# Nanobody variants against a bacterial PIN domain-containing protein

Target, a bacterial PIN domain-containing protein: MSLNHYFLDASYIIALEIRDDQNHQKTTKHWQDLDKKDLKLTTTSYVFDEVVTFLNSRNLHSKAVEVGKRLINSSVVQFIHVDEKVFFDSWDLFQKYNDKSYSLTDCISFTIMRQLNINNALTFDQHFAQAGFQKIP

Starting nanobody binder, numbered sequentially along the chain: EVQLVESGGGVVQPGGSLRLSCAASGFDMESYAMSWVRQAPGKGPEWVSRITGSGSNTYYADSVKGRFTISRDNSKNTLYLQMNSLRPEDTALYYCARWEGLGDPDFSSSQGTLVTVSS

A model of the two together, with the target as the first chain:
């Protein structure tokens, strides 16, 4: 079985979609070189919200719409709409990590990755590595 | 405005060769990975080949490996598909497509070029 399955984090999306991002060139090269055969990218409604809201707050409304449409219509992206159980499990996790800098969105991402047995994250956020996942690139 | 214009299709006998071209305008092709996608009569689109923006890596569907070669000339903003050892099942409308961000390759702005392989 191909294990070409990644969790897609906001920092990777922003880096790929925004030319001015400091990681844009690295991310573009990584994405173009990534094997697309049987590729699956899992992300969450909270990651989607973070990306779209970030772009909109930077006065990039039309770009936010374009990025949102590409994510929604992509054949390789699977959105997990965060339900009540995942939300409260992640809220408990957030409270427990009183000495970490994990956001609530991070905790939701970690909860989903563990539920779906996804070890690899497309991200520039070191929190994924700190939480025991493989940070890629 | 982004435009992709395919050419080079035609009728050829089995075992023959064709070279398809795709002229891109309205964007710098070097910045994008590009693909060929084909659609046979009565079937859905089938991805054929992909090439990175620099041309450093190429990828092929199993059905065409060893017979087709994708290439690009970024100075001419042009994508190519060399098709050798053509078979009747290669008969299809062939489209040039651009990859943008995390989206699927988009060929909605192209008309395609028809390749017919028959005796």

Every structure here is predicted, and every binding outcome is inferred from those structures rather than measured.

## Asp104→Thr

Problem: Is predicted binding to the target worse or better with Asp104→Thr in the starting binder?

Solution: Worse. Binder Asp104 rests against the target's loop residues Ser74 and Ser75, and hydrogen-bonds to both the backbone and side chain of Ser75. With threonine, no reliable binding pose emerges. Its shorter, uncharged side chain probably cannot reproduce the carboxylate's hydrogen bonds. Asp104 stays.

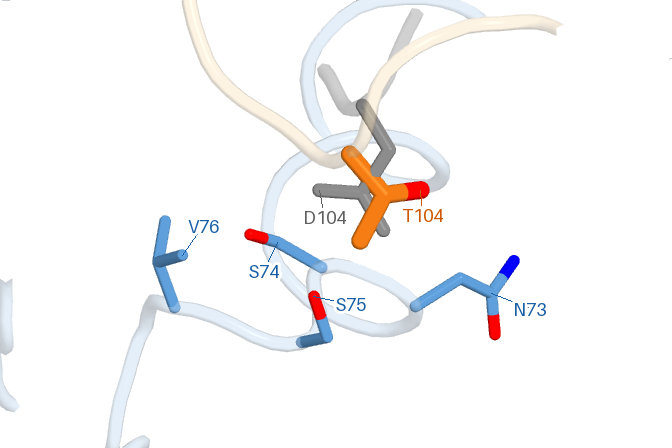
Asp104→Thr near target Ser74 and Ser75, with the old side chain gray, the new one orange and target residues blue. Throughout, dashed lines are the polar contacts of just the one model drawn; the text goes by what most predictions agree on, which may be fewer bonds.

## Ala33→Ser

Problem: Relative to the starting design, is the Ala33→Ser variant predicted to be a tighter or a looser binder?

Solution: Looser. The methyl group of binder Ala33 lies against Gln32, in a target helix. The serine variant cannot be placed with confidence. A hydroxyl is a small addition, but it may be costly to bury in a close contact without a good hydrogen-bond partner.

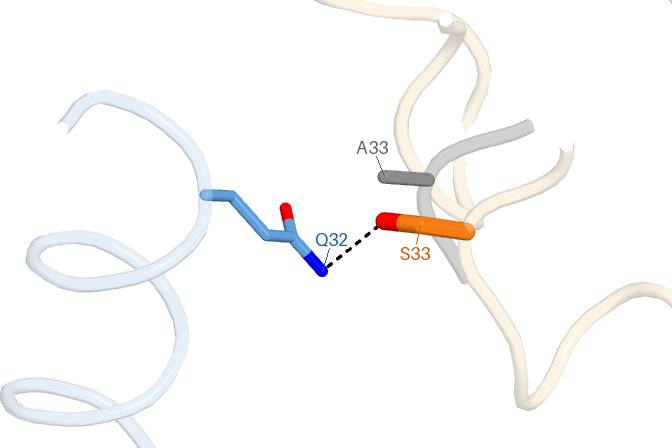
Ala33→Ser beside target Gln32.

## Tyr59→Asn

Problem: Would Tyr59→Asn strengthen how the binder grips the target?

Solution: No, it weakens the predicted grip. Binder Tyr59 hydrogen-bonds to the backbone of target Asp33, whereas the variant's pose is uncertain. Asparagine can also donate a hydrogen bond, but it is likely too short to span the distance covered by the tyrosine ring.

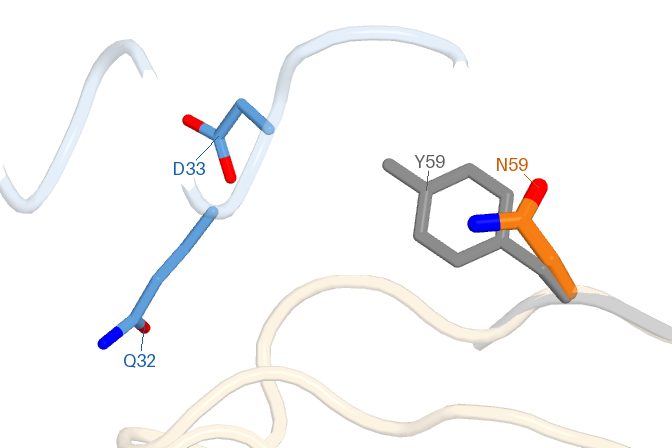
Tyr59→Asn, laid onto the earlier design's pose, near target Gln32 and Asp33.

## Ala33→Gly

Problem: What would you expect Ala33→Gly to do to the strength of binding, if anything?

Solution: It is expected to weaken it. Glycine removes the methyl group with which binder Ala33 touches target Gln32, and no dependable complex is predicted. Lost packing or a more flexible backbone could be responsible. The starting design remains the best design so far.

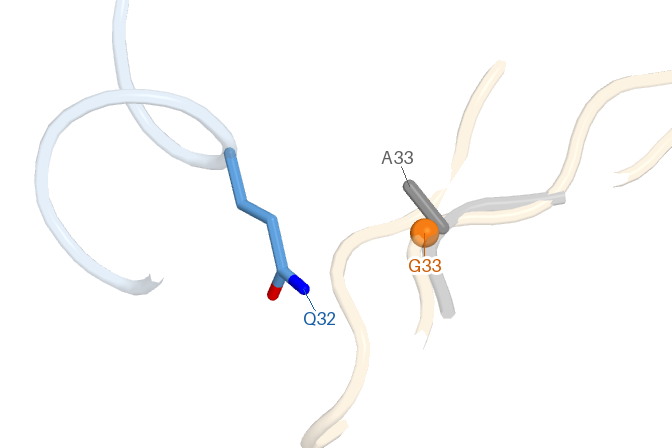
Ala33→Gly beside target Gln32.

## Gly53→Phe

Problem: True or false: Gly53→Phe changes how well the binder is predicted to hold the target.

Solution: True, it is predicted to bind less well. Binder Gly53 hydrogen-bonds through its backbone to target Gln32, while the variant has no convincing pose. Phenylalanine has the same backbone groups, so the likelier trouble is a ring that blocks close approach, or a loop shape that suits glycine.

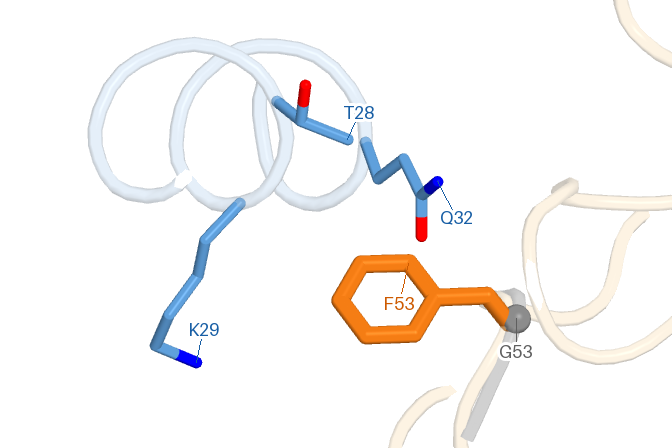
Gly53→Phe, laid onto the earlier design's pose, near target Thr28, Lys29 and Gln32.

## Asn57→Lys

Problem: Is modelled binding worse or better with Asn57→Lys?

Solution: Far better. Binder Asn57 hydrogen-bonds to target Asp33, and lysine lies against that residue instead. Elsewhere, binder Tyr59 gains contact with target Asp35, while binder Trp99 loses contact with target Lys36. A positive charge plausibly suits these acidic neighbors, although no salt bridge appears and the contacts alone do not explain so large a gain. Lys57 is carried forward.

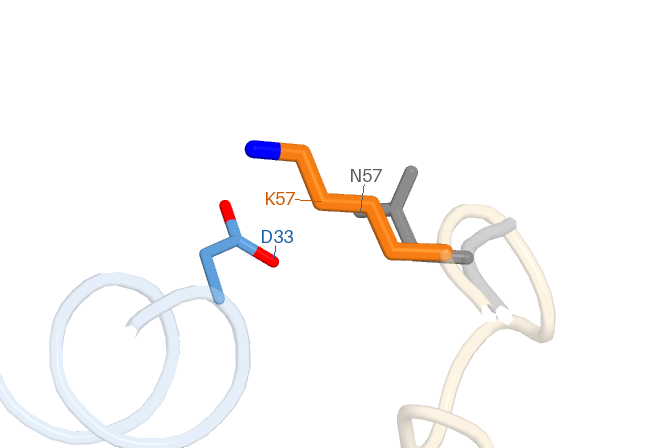
Asn57→Lys beside target Asp33.

## Lys57→Pro

Problem: Relative to the best design so far, is the Lys57→Pro variant a tighter or a looser binder?

Solution: Much looser, by prediction. Proline removes the long, positive side chain that meets target Asp33, and the binder's placement becomes uncertain. Its ring also restricts the backbone and eliminates an amide hydrogen, which may distort this part of the binder. Lys57 stays.

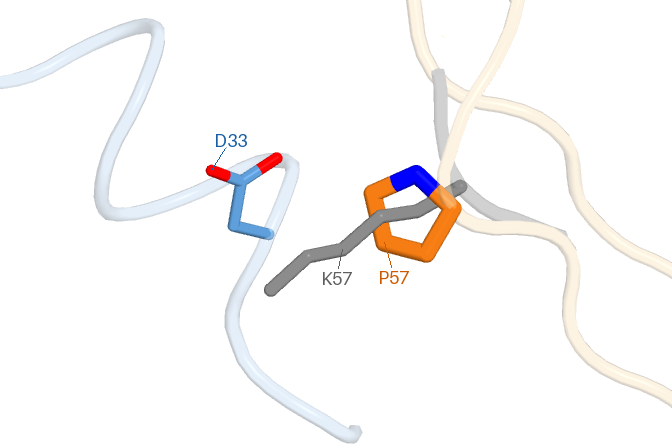
Lys57→Pro, laid onto the earlier design's pose, beside target Asp33.

## Arg50→Ile

Problem: Would Arg50→Ile strengthen the binder's hold on the target?

Solution: No, it greatly weakens the computed hold. Binder Arg50 hydrogen-bonds to the backbone of target Gln32 and Leu34, despite sitting near the positive charge of target Lys36. Isoleucine would remove that repulsion, but its side chain cannot hydrogen-bond, and it yields no trustworthy pose. The bonds apparently matter more than the charge mismatch.

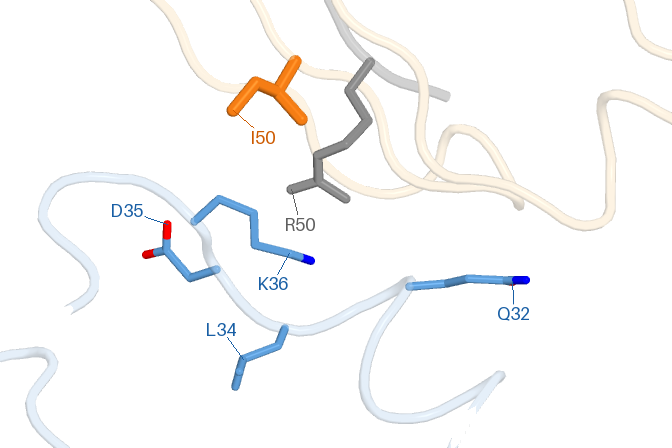
Arg50→Ile near target Gln32, Leu34, Asp35 and Lys36.

## Ser31→Glu

Problem: What effect, if any, would you expect Ser31→Glu to have on binding?

Solution: It is expected to strengthen it. Binder Ser31 makes a backbone hydrogen bond to target Gln32. Glutamate keeps that bond and adds a salt bridge with Arg19, in a target loop. The gain probably comes from reaching a new, oppositely charged partner while preserving the existing contact. Glu31 joins Lys57 in the best design so far.

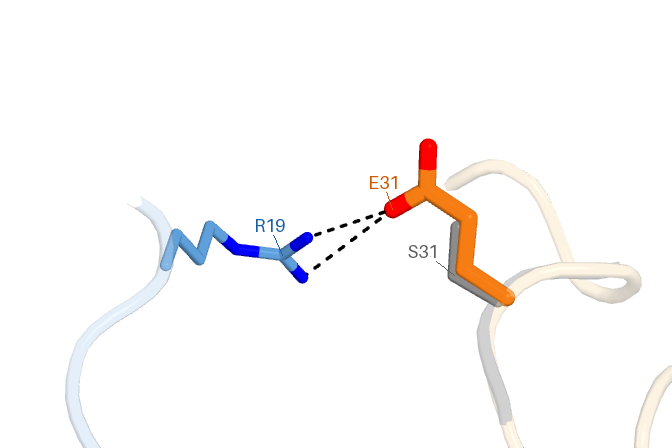
Ser31→Glu beside target Arg19.

## Leu102→Ile

Problem: True or false: with Leu102→Ile, predicted binding matches that of the best design so far.

Solution: False; predicted binding is far weaker. Binder Leu102 nestles among the target's hydrophobic Leu8, Ile13, Leu16 and Trp31, and its backbone hydrogen-bonds to target Glu17 and Ser74. Isoleucine gives up the Ile13 contact and the Ser74 bond, keeps the rest, and touches target Tyr12 and Leu71.

Binder Arg50 also gains contact with target Lys36, and binder Glu100 a backbone hydrogen bond to target Arg70, but these do not compensate. Isoleucine is as large as leucine and branches closer to the backbone, suggesting that this pocket is selective about shape.

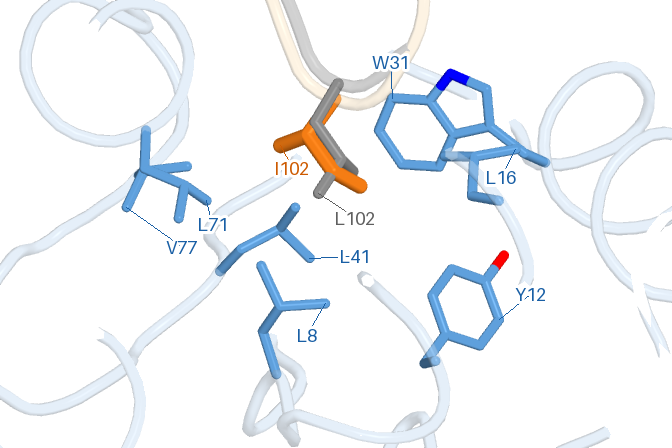
Leu102→Ile among target Leu8, Tyr12, Leu16, Trp31 and Leu71.

## Ala33→Thr

Problem: Is computed binding worse or better with Ala33→Thr?

Solution: Far worse. Binder Ala33 fits against target Gln32, but the threonine variant has no well-supported pose. Threonine adds both a hydroxyl and a methyl close to the backbone, where there may be room for neither.

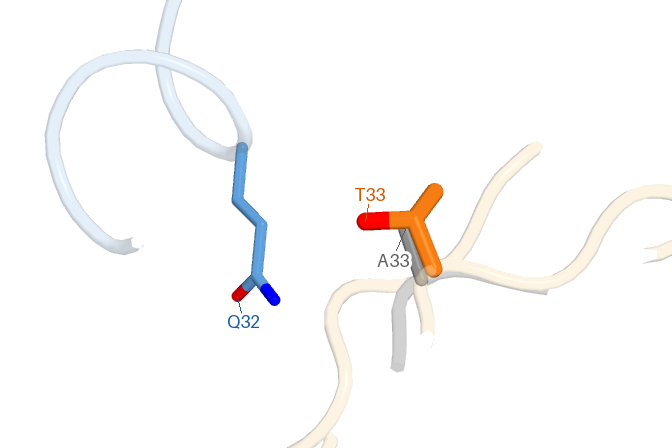
Ala33→Thr beside target Gln32.

## Thr52→His

Problem: Compared with the best design so far, does the Thr52→His variant bind more tightly or more loosely?

Solution: Much more loosely, as modelled. Binder Thr52 leans on target Gln32. Histidine touches target Gln32 and Asp33, hydrogen-bonding to the backbone of the former and the side chain of the latter. However, binder Glu31, Arg50 and Lys57 lose their respective contacts with target Gln32, Leu34 and Asp33. Binder Glu100 gains a salt bridge with target Arg70 but also nears the like charge of target Glu66. The larger ring seems to make its own contacts at its neighbors' expense.

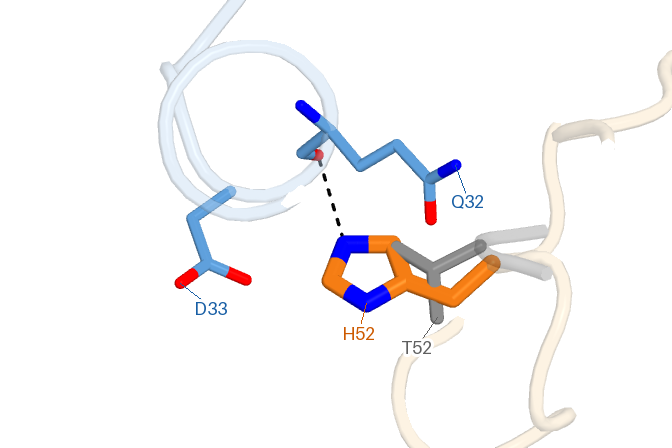
Thr52→His near target Gln32 and Asp33.

## Glu100→Val

Problem: Would Glu100→Val strengthen how the binder grips the target?

Solution: Yes, it strengthens predicted binding. In the best design so far, binder Glu100 touches Arg70, in a target helix, without the salt bridge seen in the starting design. Valine touches the same residue, so the contacts do not explain the gain. Possibly a compact nonpolar group is easier to bury against arginine than an unpaired carboxylate. Val100 is carried forward with Glu31 and Lys57.

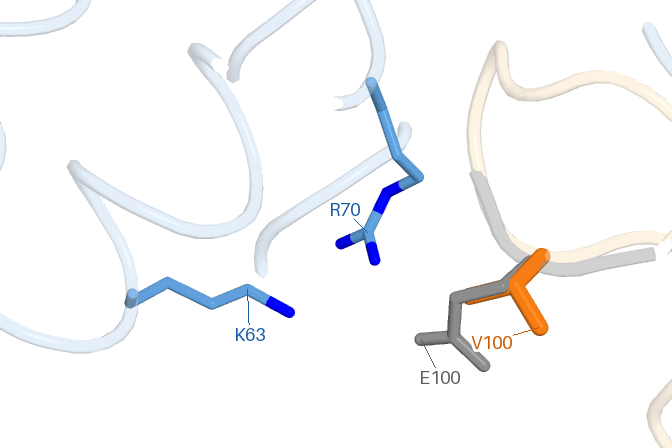
Glu100→Val near target Lys63 and Arg70.

## Ala33→Glu

Problem: What would you expect Ala33→Glu to do to binding strength, if anything?

Solution: It is expected to weaken it sharply. Like alanine, glutamate touches target Gln32, and it adds a salt bridge with target Lys36. That lysine gains contact with binder Arg50 but loses binder Trp99, which touches it again in the best design so far. The salt bridge probably cannot repay the cost of fitting a larger, charged group into a tight space.

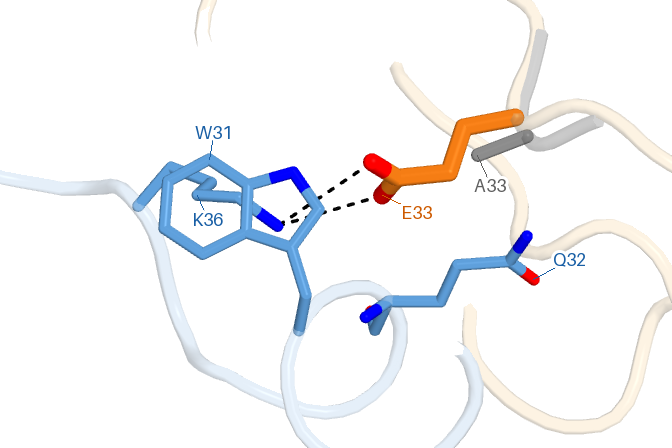
Ala33→Glu near target Trp31, Gln32 and Lys36.

## Thr52→Tyr

Problem: True or false: Thr52→Tyr alters predicted binding relative to the best design so far.

Solution: True, the variant is predicted to bind far less well. The compact binder Thr52 sits against target Gln32, whereas tyrosine leaves the complex without a credible arrangement. Together with the histidine variant, this suggests that position 52 has too little room for a ring.

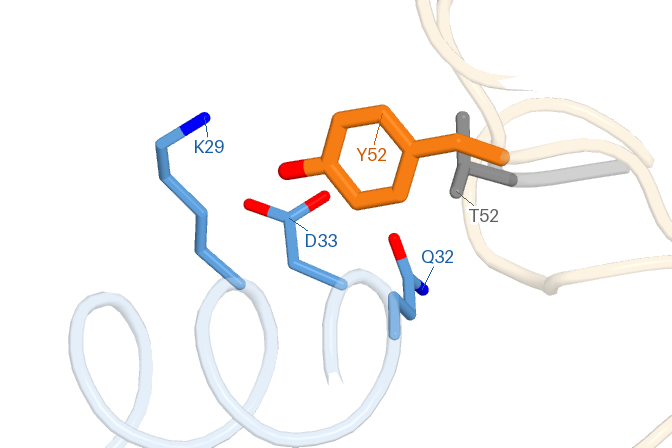
Thr52→Tyr near target Lys29, Gln32 and Asp33.

## Leu102→Tyr

Problem: Is predicted binding worse or better with Leu102→Tyr?

Solution: Far worse. Binder Leu102 occupies the pocket formed by target Leu8, Ile13, Leu16 and Trp31, with a backbone hydrogen bond to target Glu17. The variant cannot be positioned reliably. A broad, flat ring with a polar tip is presumably a poor match for a nonpolar pocket that distinguishes even leucine from isoleucine.

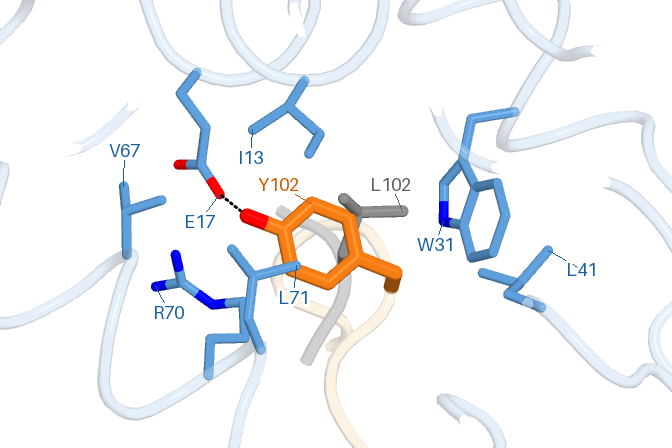
Leu102→Tyr among target Ile13, Glu17, Trp31 and Leu71.

## Ala33→Tyr

Problem: Relative to the best design so far, is the Ala33→Tyr variant a tighter or a looser binder?

Solution: It is predicted to be much looser. A bulky ring replaces the methyl that meets target Gln32, and no clear binding pose results. Tyrosine likely holds the binder away from the target helix.

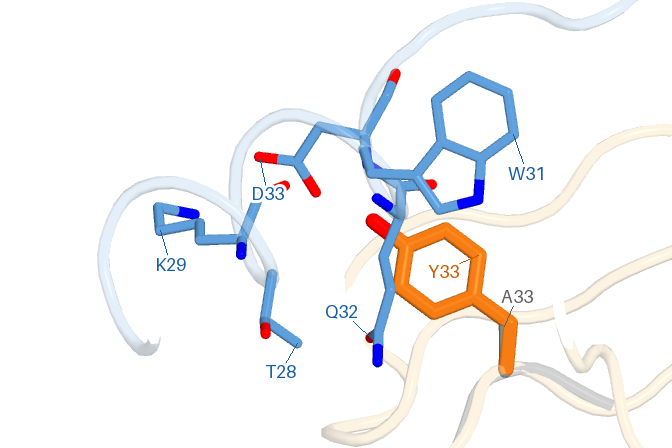
Ala33→Tyr, laid onto the earlier design's pose, near target Thr28, Trp31, Gln32 and Asp33.

## Ala33→Val

Problem: Would Ala33→Val strengthen the binder's grip?

Solution: No, it greatly weakens the modelled grip. Valine keeps alanine's contact with target Gln32, but binder Glu31 and Arg50 lose their hydrogen bonds to target Gln32 and Leu34, respectively, and binder Tyr59 parts from target Asp35. Since valine is nonpolar, extra bulk alone appears enough to disturb the surrounding interface. Ala33 stays.

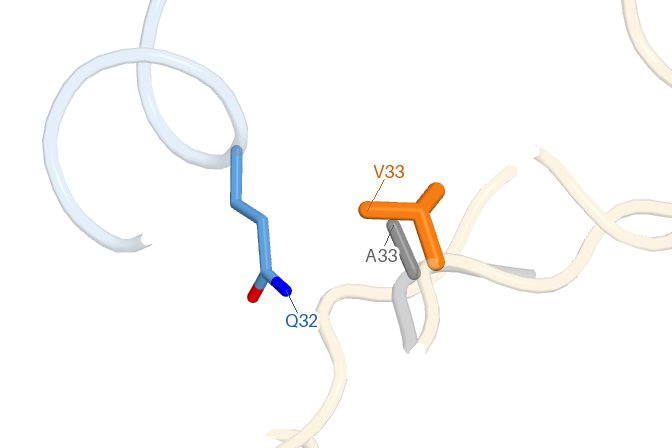
Ala33→Val beside target Gln32.

## What this target wants from a binder

The best design overall carries Ser31→Glu, Asn57→Lys and Glu100→Val. It has a confidently modelled interface and is predicted to bind far better than the starting design.

Final sequence: EVQLVESGGGVVQPGGSLRLSCAASGFDMEEYAMSWVRQAPGKGPEWVSRITGSGSKTYYADSVKGRFTISRDNSKNTLYLQMNSLRPEDTALYYCARWVGLGDPDFSSSQGTLVTVSS

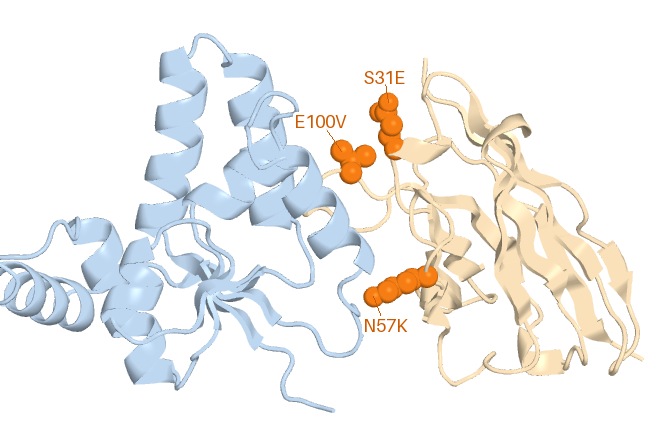
The whole final complex, with the target pale blue, the binder pale orange and the side chains that differ from the start as orange spheres.

The predictions favor a binder that sits close against target Gln32 and fills the hydrophobic pocket around target Trp31. That means small residues facing Gln32, namely binder Ala33, Thr52 and Gly53, and leucine at binder position 102. At position 33, alanine outperforms every alternative tried, smaller or larger.

Around this core, they favor hydrogen bonds to the target backbone from binder Arg50, Tyr59 and Asp104. They also favor complementary charges, with binder Lys57 beside target Asp33 and binder Glu31 paired with target Arg19. Against target Arg70, however, nonpolar valine is preferred to glutamate at binder position 100.

The predictions disfavor extra bulk at binder positions 33, 52 and 53, proline at 57, isoleucine or tyrosine at 102, and the shorter replacements tried at 50, 59 and 104. They also argue against adding a hydrogen bond or salt bridge when the side chain that makes it displaces neighboring contacts.